Recognising a helical surface on L-2-amino-thiazoline-4-carboxylic acid hydrolase

This site on bacterial L-2-amino-thiazoline-4-carboxylic acid hydrolase poses a problem of mixed chemistry. Its helices present aromatic and aliphatic side chains beside glutamates and lysines, so a partner must cover nonpolar surface while accommodating the neighbouring charges. The partner here is a 94-residue minibinder that meets the site mainly through its first two helices.

Target sequence: MISCTEFIPAYSEGFKFIENLGGRKELEKFWSELSDLYLTDSLQRLMQEKGLAGAFDYWSHSLNEEAADFTMILDEDKGEFSIDLHKCPSKGMLLELKHMTPYHSYCDHCPALYKPIAEGLGYTYTSEIDCDNASCKITIKKP

Starting binder: MFEVFFKLLVKYVVKFIGNGDNVDKVASEAKEFLEKFQDYKGEDDAPYKMIKRLAAVLAKYKEKKEDDDDDDEEEEEELLEELEELLEEIEKKK

All structures and effects on binding come from computational prediction, and none is measured. Each candidate makes substitutions in the binder and is compared with the current lead, initially the starting sequence.

1. Swap in K25->S and K36->R, and the binder is predicted to bind about as well as the current lead. In the second helix, the short serine gives up most of the lysine's contact with target L21, while arginine adds a salt bridge to target E13 and remains near the like charge of target K16. The effects may offset each other or both be small. Neither substitution is kept.

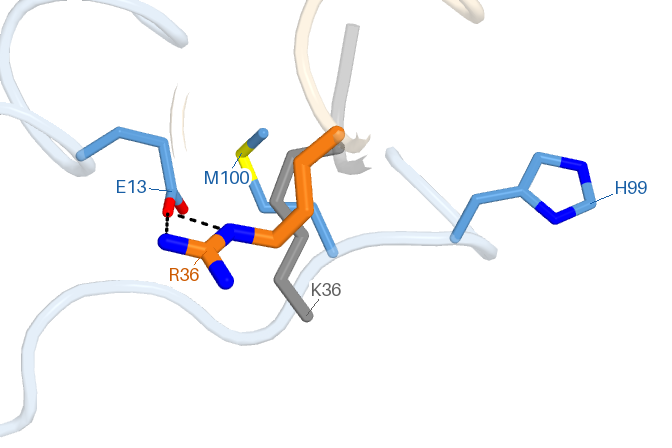
K36->R beside target E13, H99 and M100, with the old side chain gray, the new one orange and target residues blue. These views use one predicted model apiece and draw its polar contacts as dashes; some don't hold up in repeat predictions, and the text doesn't count them.

2. Under the F5->L and I51->E variant, interaction with the target is predicted to be strongly disfavoured. Binder F5, in the first helix, normally lies among target A10, Y11, F15, F30 and L34, while binder I51 only grazes target A10. The variant cannot be placed reliably. Leucine may underfill the aromatic pocket, or glutamate may disturb the third helix, and the pair is discarded.

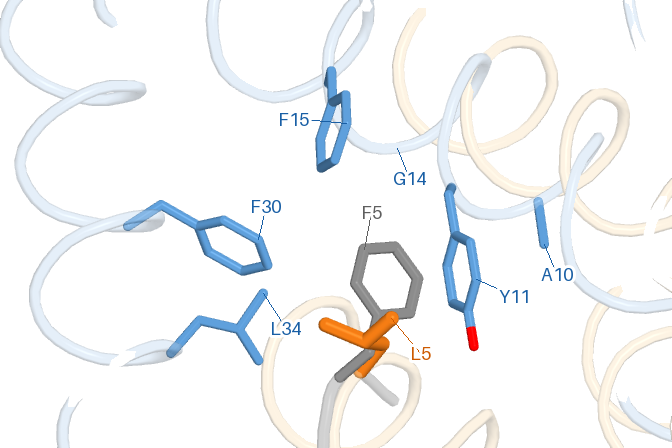
F5->L, laid onto the earlier design's pose, among target A10, Y11, F15, F30 and L34.

3. For the E29->D and F33->M variant, the predicted affinity improves greatly. The shorter aspartate keeps target F17 but gives up contact with target L21 and a hydrogen bond to target N20. Methionine reaches both target E13 and F17, where phenylalanine touched only E13. Smaller or more flexible side chains may let the second helix settle against F17, although the credit cannot be divided. This candidate becomes the current lead.

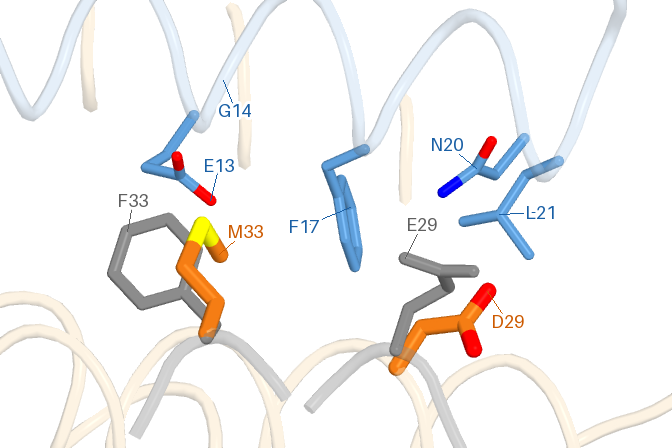
E29->D and F33->M near target E13, F17, N20 and L21.

4. For the F16->K and F37->S variant, the modelled interface binds essentially no differently. Lysine, in the first helix, trades the ring's contacts with target I18, L21 and G22 for a salt bridge to target E26. Serine, in the second, retains target A10 but loses P9, E13 and M100. The ion pair may compensate for the lost nonpolar cover. The current lead stands.

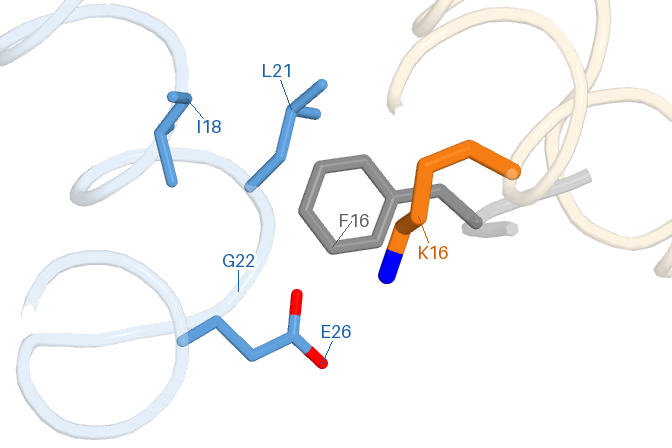
F16->K beside target I18, L21, G22 and E26.

5. Following Y12->L and F37->S, the target is expected to be bound about as well as by the current lead. Leucine cannot make the tyrosine's hydrogen bonds to target E33 and the backbone of target F30; it keeps target I18 and turns toward L21 and E26. Serine again touches only target A10. Those hydrogen bonds appear dispensable, but the candidate is not adopted.

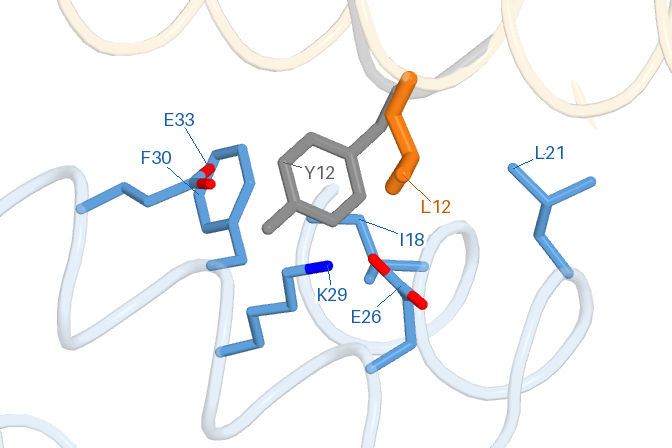
Y12->L among target I18, L21, E26, F30 and E33.

6. Swap in F37->S, E43->K and D44->G, and the binder ends up weaker in the prediction. Serine only brushes target A10 and E13, and binder K36 loses its salt bridge to E13. Loop positions 43 and 44 have no lasting contact before or after. Losing the ring is a plausible cause, although the same serine is tolerated alongside other substitutions in candidates 4 and 5. All are dropped.

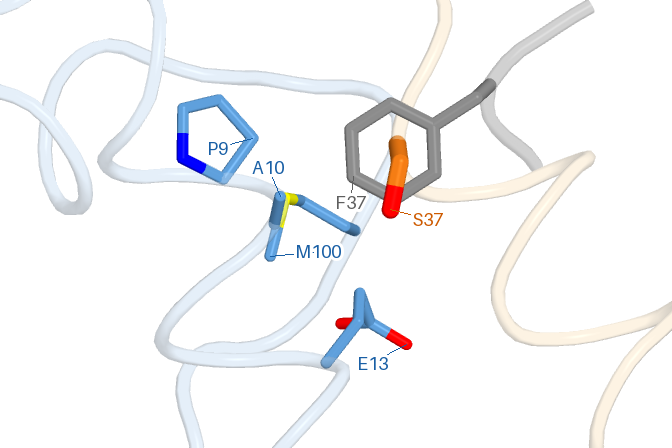
F37->S beside target P9, A10, E13 and M100.

7. Under the D29->V and A46->V variant, the computed interaction is disfavoured. Valine 29 meets target F17 as aspartate did, and loop valine 46 meets target F7 as alanine did. These contacts do not explain the decline. Valine's branching is less suited to helices, which may matter at 29. The current lead is unchanged.

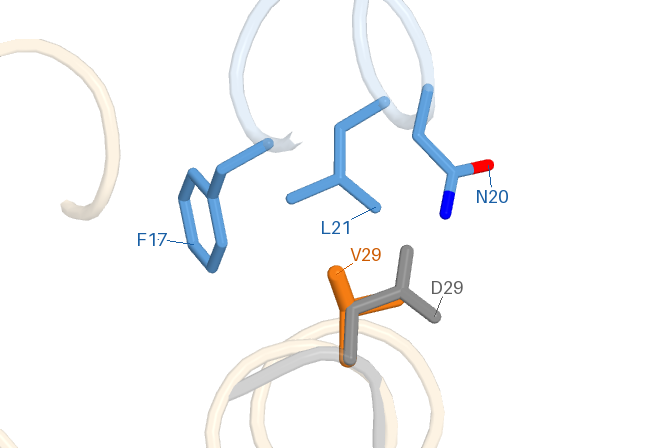
D29->V near target F17, N20 and L21.

8. For the V13->T and K36->E variant, the predicted affinity declines. Threonine puts a hydroxyl where valine offered a methyl, and its contact with target F17 fades. Glutamate gains a salt bridge to target K16 but faces target E13 with a like charge, where lysine had formed an ion pair. Either the added polarity or the repulsion could be responsible, and neither substitution is retained.

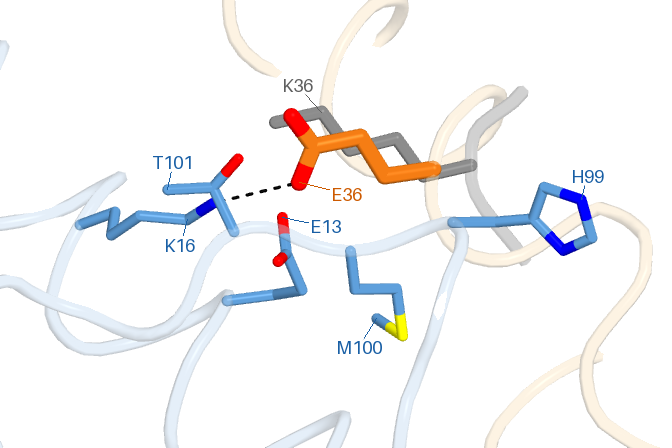
K36->E near target E13, K16 and M100.

9. For the F37->H and Y40->R variant, the modelled interface binds worse. The original rings, late in the second helix, together cover target P9, A10, E13, L97 and M100. Histidine makes no persistent contact, and arginine merely skims L97. This largely nonpolar patch seems poorly served by two polar replacements, so the current lead keeps its rings.

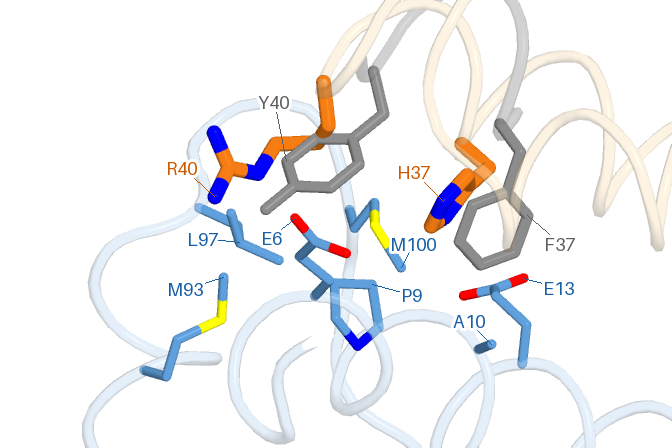
Y40->R and F37->H near target P9, A10, E13, L97 and M100.

10. Following D21->L, K36->I and Y40->F, predicted binding roughly matches that of the current lead. The new loop leucine rests against target L21. Isoleucine exchanges the salt bridge to target E13 for nonpolar contact with E13 and M100, and phenylalanine preserves the tyrosine's contacts with target P9, L97 and M100. Neither the ion pair nor the hydroxyl seems essential in this combination, which is set aside.

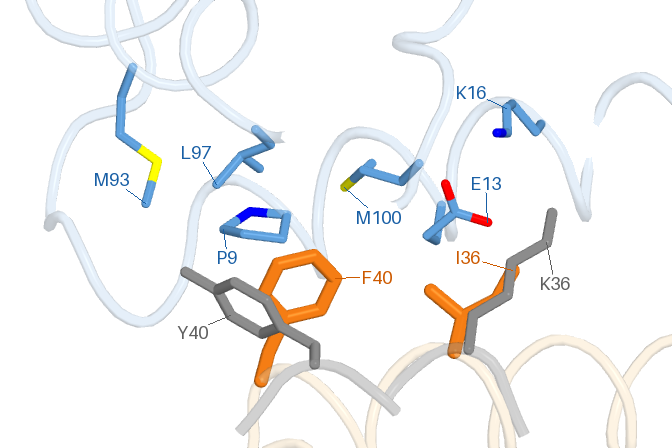
Y40->F and K36->I near target P9, E13, L97 and M100.

11. Swap in F16->K, Y40->W and P47->D, and the result is a stronger binder by prediction. Lysine again pairs with target E26, while binder Y12 leaves target F30 and E33 for F17. Tryptophan keeps only target P9, and aspartate, in the third helix, loses most of the proline's contact with target F7 and A10. The salt bridge, now with binder F37 intact, is a plausible contributor but is not tested alone. All three substitutions enter the current lead.

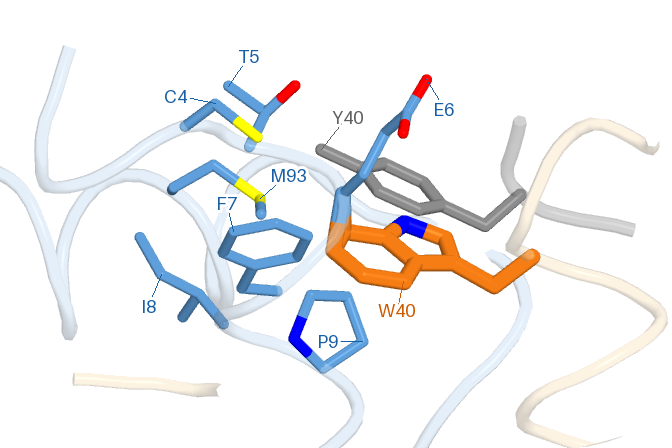
Y40->W, with the old binder laid onto the new pose, near target E6, F7, P9 and M93.

12. Under the F5->L and K36->V variant, interaction is predicted to be heavily disfavoured. No dependable arrangement emerges to replace the contacts of binder F5 with target A10, Y11, F15 and F30, or of binder K36 with target E13. Because candidate 10 tolerates an aliphatic residue at 36, and candidate 2 shares both the leucine and the outcome, suspicion falls on the loss of F5. The pair is rejected.

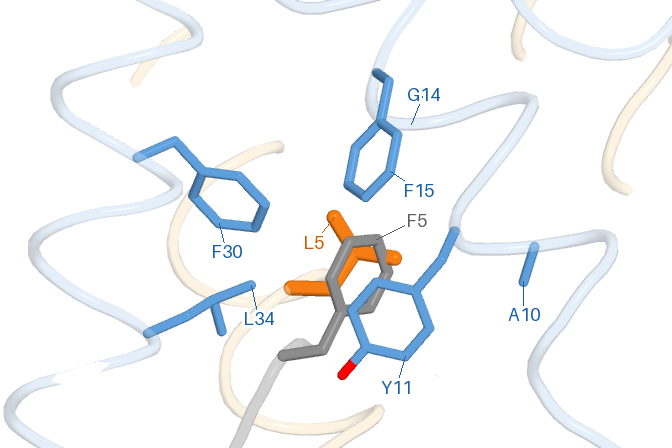
F5->L among target A10, Y11, F15, F30 and L34.

13. For the F2->Y and L9->R variant, the computed affinity falls steeply. In the current lead, binder F2 lies against target F7, A10 and Y11, and binder L9 against target F17 and I18. The variant's position is too uncertain to assign new contacts. Both substitutions bring polar groups to nonpolar surfaces, and burying arginine's charge is probably the costlier. Neither goes forward.

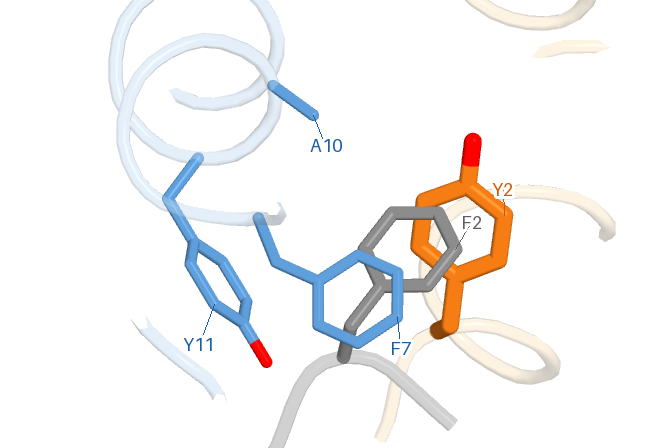
F2->Y beside target F7, A10 and Y11.

14. For the W40->Y and K41->I variant, the interface is predicted to bind better. The restored tyrosine touches target P9 as tryptophan did, and loop isoleucine 41 takes over the lysine's contact with target F7. The partners are unchanged, but an uncharged hydrocarbon may suit the F7 ring better. The two effects are not separated, and both substitutions pass into the current lead.

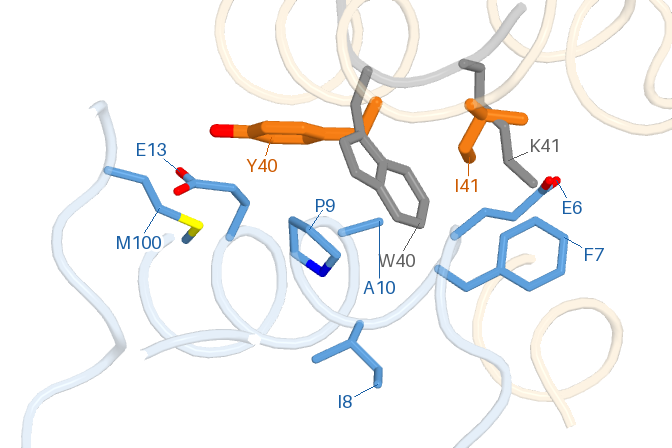
W40->Y and K41->I near target E6, F7, P9 and A10.

15. Following L8->Y and A30->F, the target is expected to be bound far worse than by the current lead. Tyrosine keeps the leucine's contacts with target F30, E33 and L37 but loses L34. The new phenylalanine meets target F17, as alanine already did. Neither ring finds a new partner, and their bulk may hold the helices away from the surface. Both are discarded.

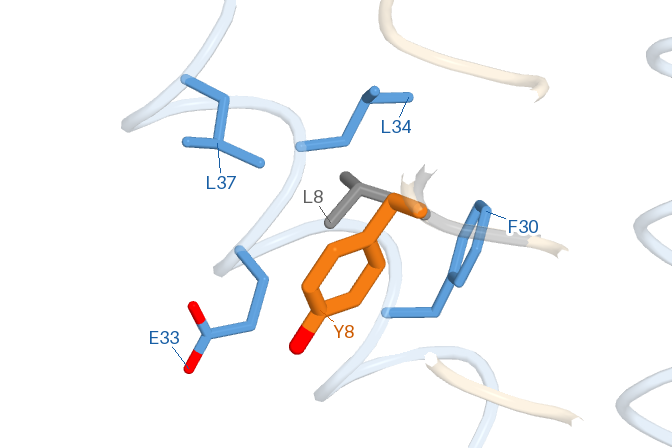
L8->Y among target F30, E33, L34 and L37.

16. Swap in F2->V, K15->Y and D29->S, and the modelled binder is much weaker. Valine touches target C4 and F7, but the contact with target Y11 and the backbone hydrogen bond to it disappear. Tyrosine replaces a like-charge approach to target K29 with a hydrogen bond to target E26, and serine touches target F17 and L21. Those additions look benign, which suggests that losing Y11 matters. The current lead remains.

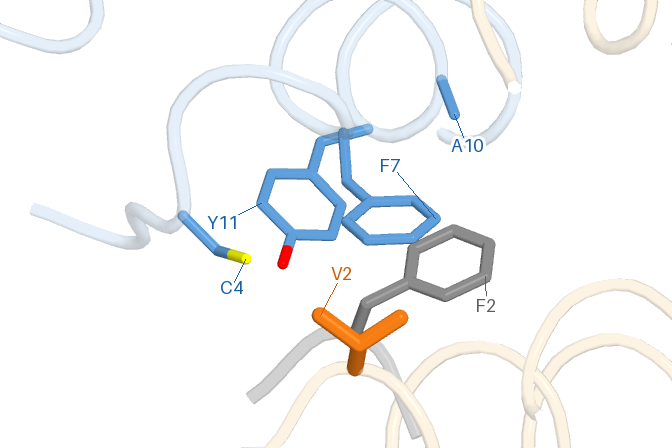
F2->V near target C4, F7, A10 and Y11.

17. Under the L9->F, A30->L and M33->Q variant, the predicted interaction is sharply disfavoured. Phenylalanine keeps target F17 and I18, and glutamine keeps target E13 and F17, but leucine 30 hardly reaches F17. Binder Y12 also loses F17, and binder F5 loses target A10. Crowding and added polarity around F17 may displace the helices, although no single substitution can be blamed. None is kept.

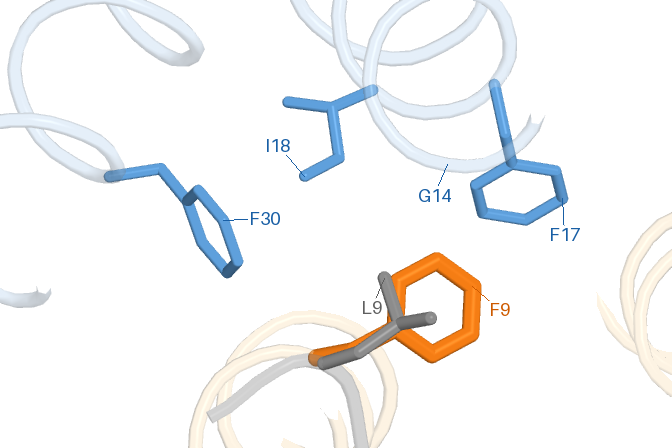
L9->F near target G14, F17, I18 and F30.

18. For the D29->Y and M33->V variant, the expected affinity drops markedly. Tyrosine adds target N20 to the contact with F17, whereas the short valine retains target E13 and loses F17. Farther away, binder F2 slips off target Y11. In effect this reverses candidate 3, with more bulk at 29 and less reach from 33, which may unseat the binder. The pair is dropped.

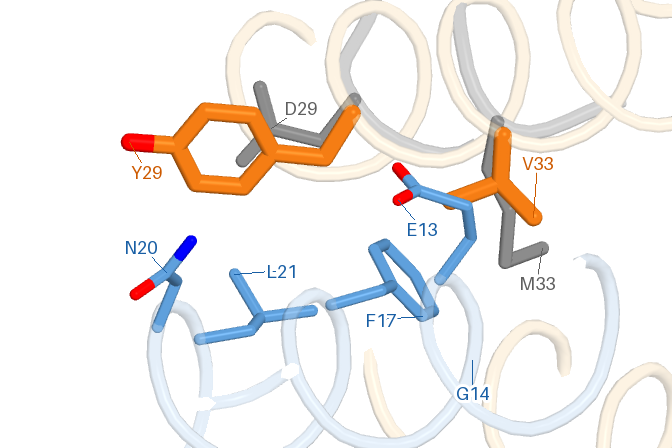
D29->Y and M33->V near target E13, F17, N20 and L21.

19. For the E43->K and D44->G variant, the modelled interface binds much as before. Neither loop position engages the target steadily in either form, so removing their negative charges has little apparent effect. This points toward F37->S as the liability in candidate 6, though the current lead has changed since then. These substitutions are not adopted.

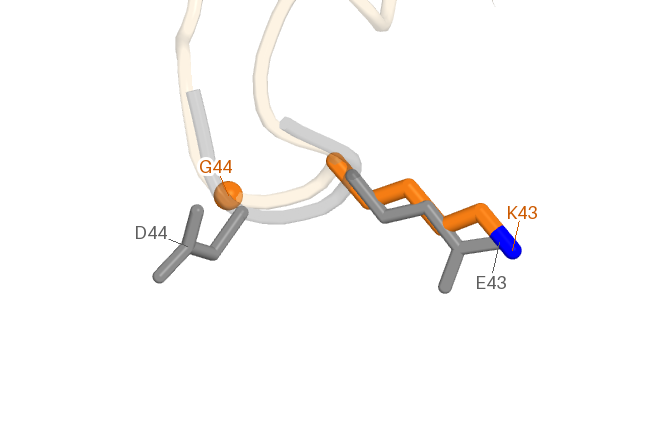
E43->K and D44->G, with no target residue close enough to be drawn.

The best design overall is candidate 14, which carries F16->K, E29->D, F33->M, K41->I and P47->D. It has a confidently modelled interface and is predicted to bind far better than the starting binder.

Final sequence: MFEVFFKLLVKYVVKKIGNGDNVDKVASDAKEMLEKFQDYIGEDDADYKMIKRLAAVLAKYKEKKEDDDDDDEEEEEELLEELEELLEEIEKKK

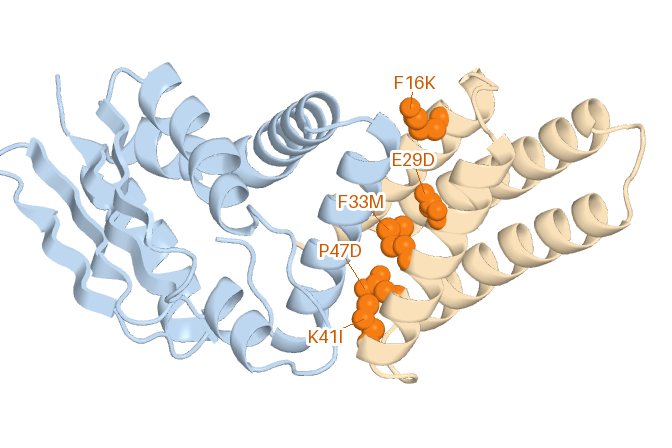
The final complex, with the target pale blue, the binder pale orange and side chains that differ from the start as orange spheres.

The predictions favour a nonpolar first helix with closely matched side chains. Binder F5 fills the pocket of target A10, Y11, F15 and F30, and binder F2 covers target F7 and Y11. Leucines at 8 and 9 suit target L34 and L37, and F17 and I18, respectively. Around target F17, the preferred set is binder V13, a compact D29, a small A30 and a long, flexible M33.

Toward the edges, the predictions favour lysine at binder position 16 opposite target E26, aromatic rings at 37 and 40 over target A10 and P9, and isoleucine at 41 against target F7. Position 36 accepts a positive or aliphatic side chain beside target E13, while loop positions 43 and 44 appear permissive.

Because substitutions are always tested in combination, each preference is an inference. The computed results argue against shrinking binder F2 or F5, enlarging positions 8, 9, 29 or 30, placing an acid at 36, and presenting polar groups to the target's nonpolar patches.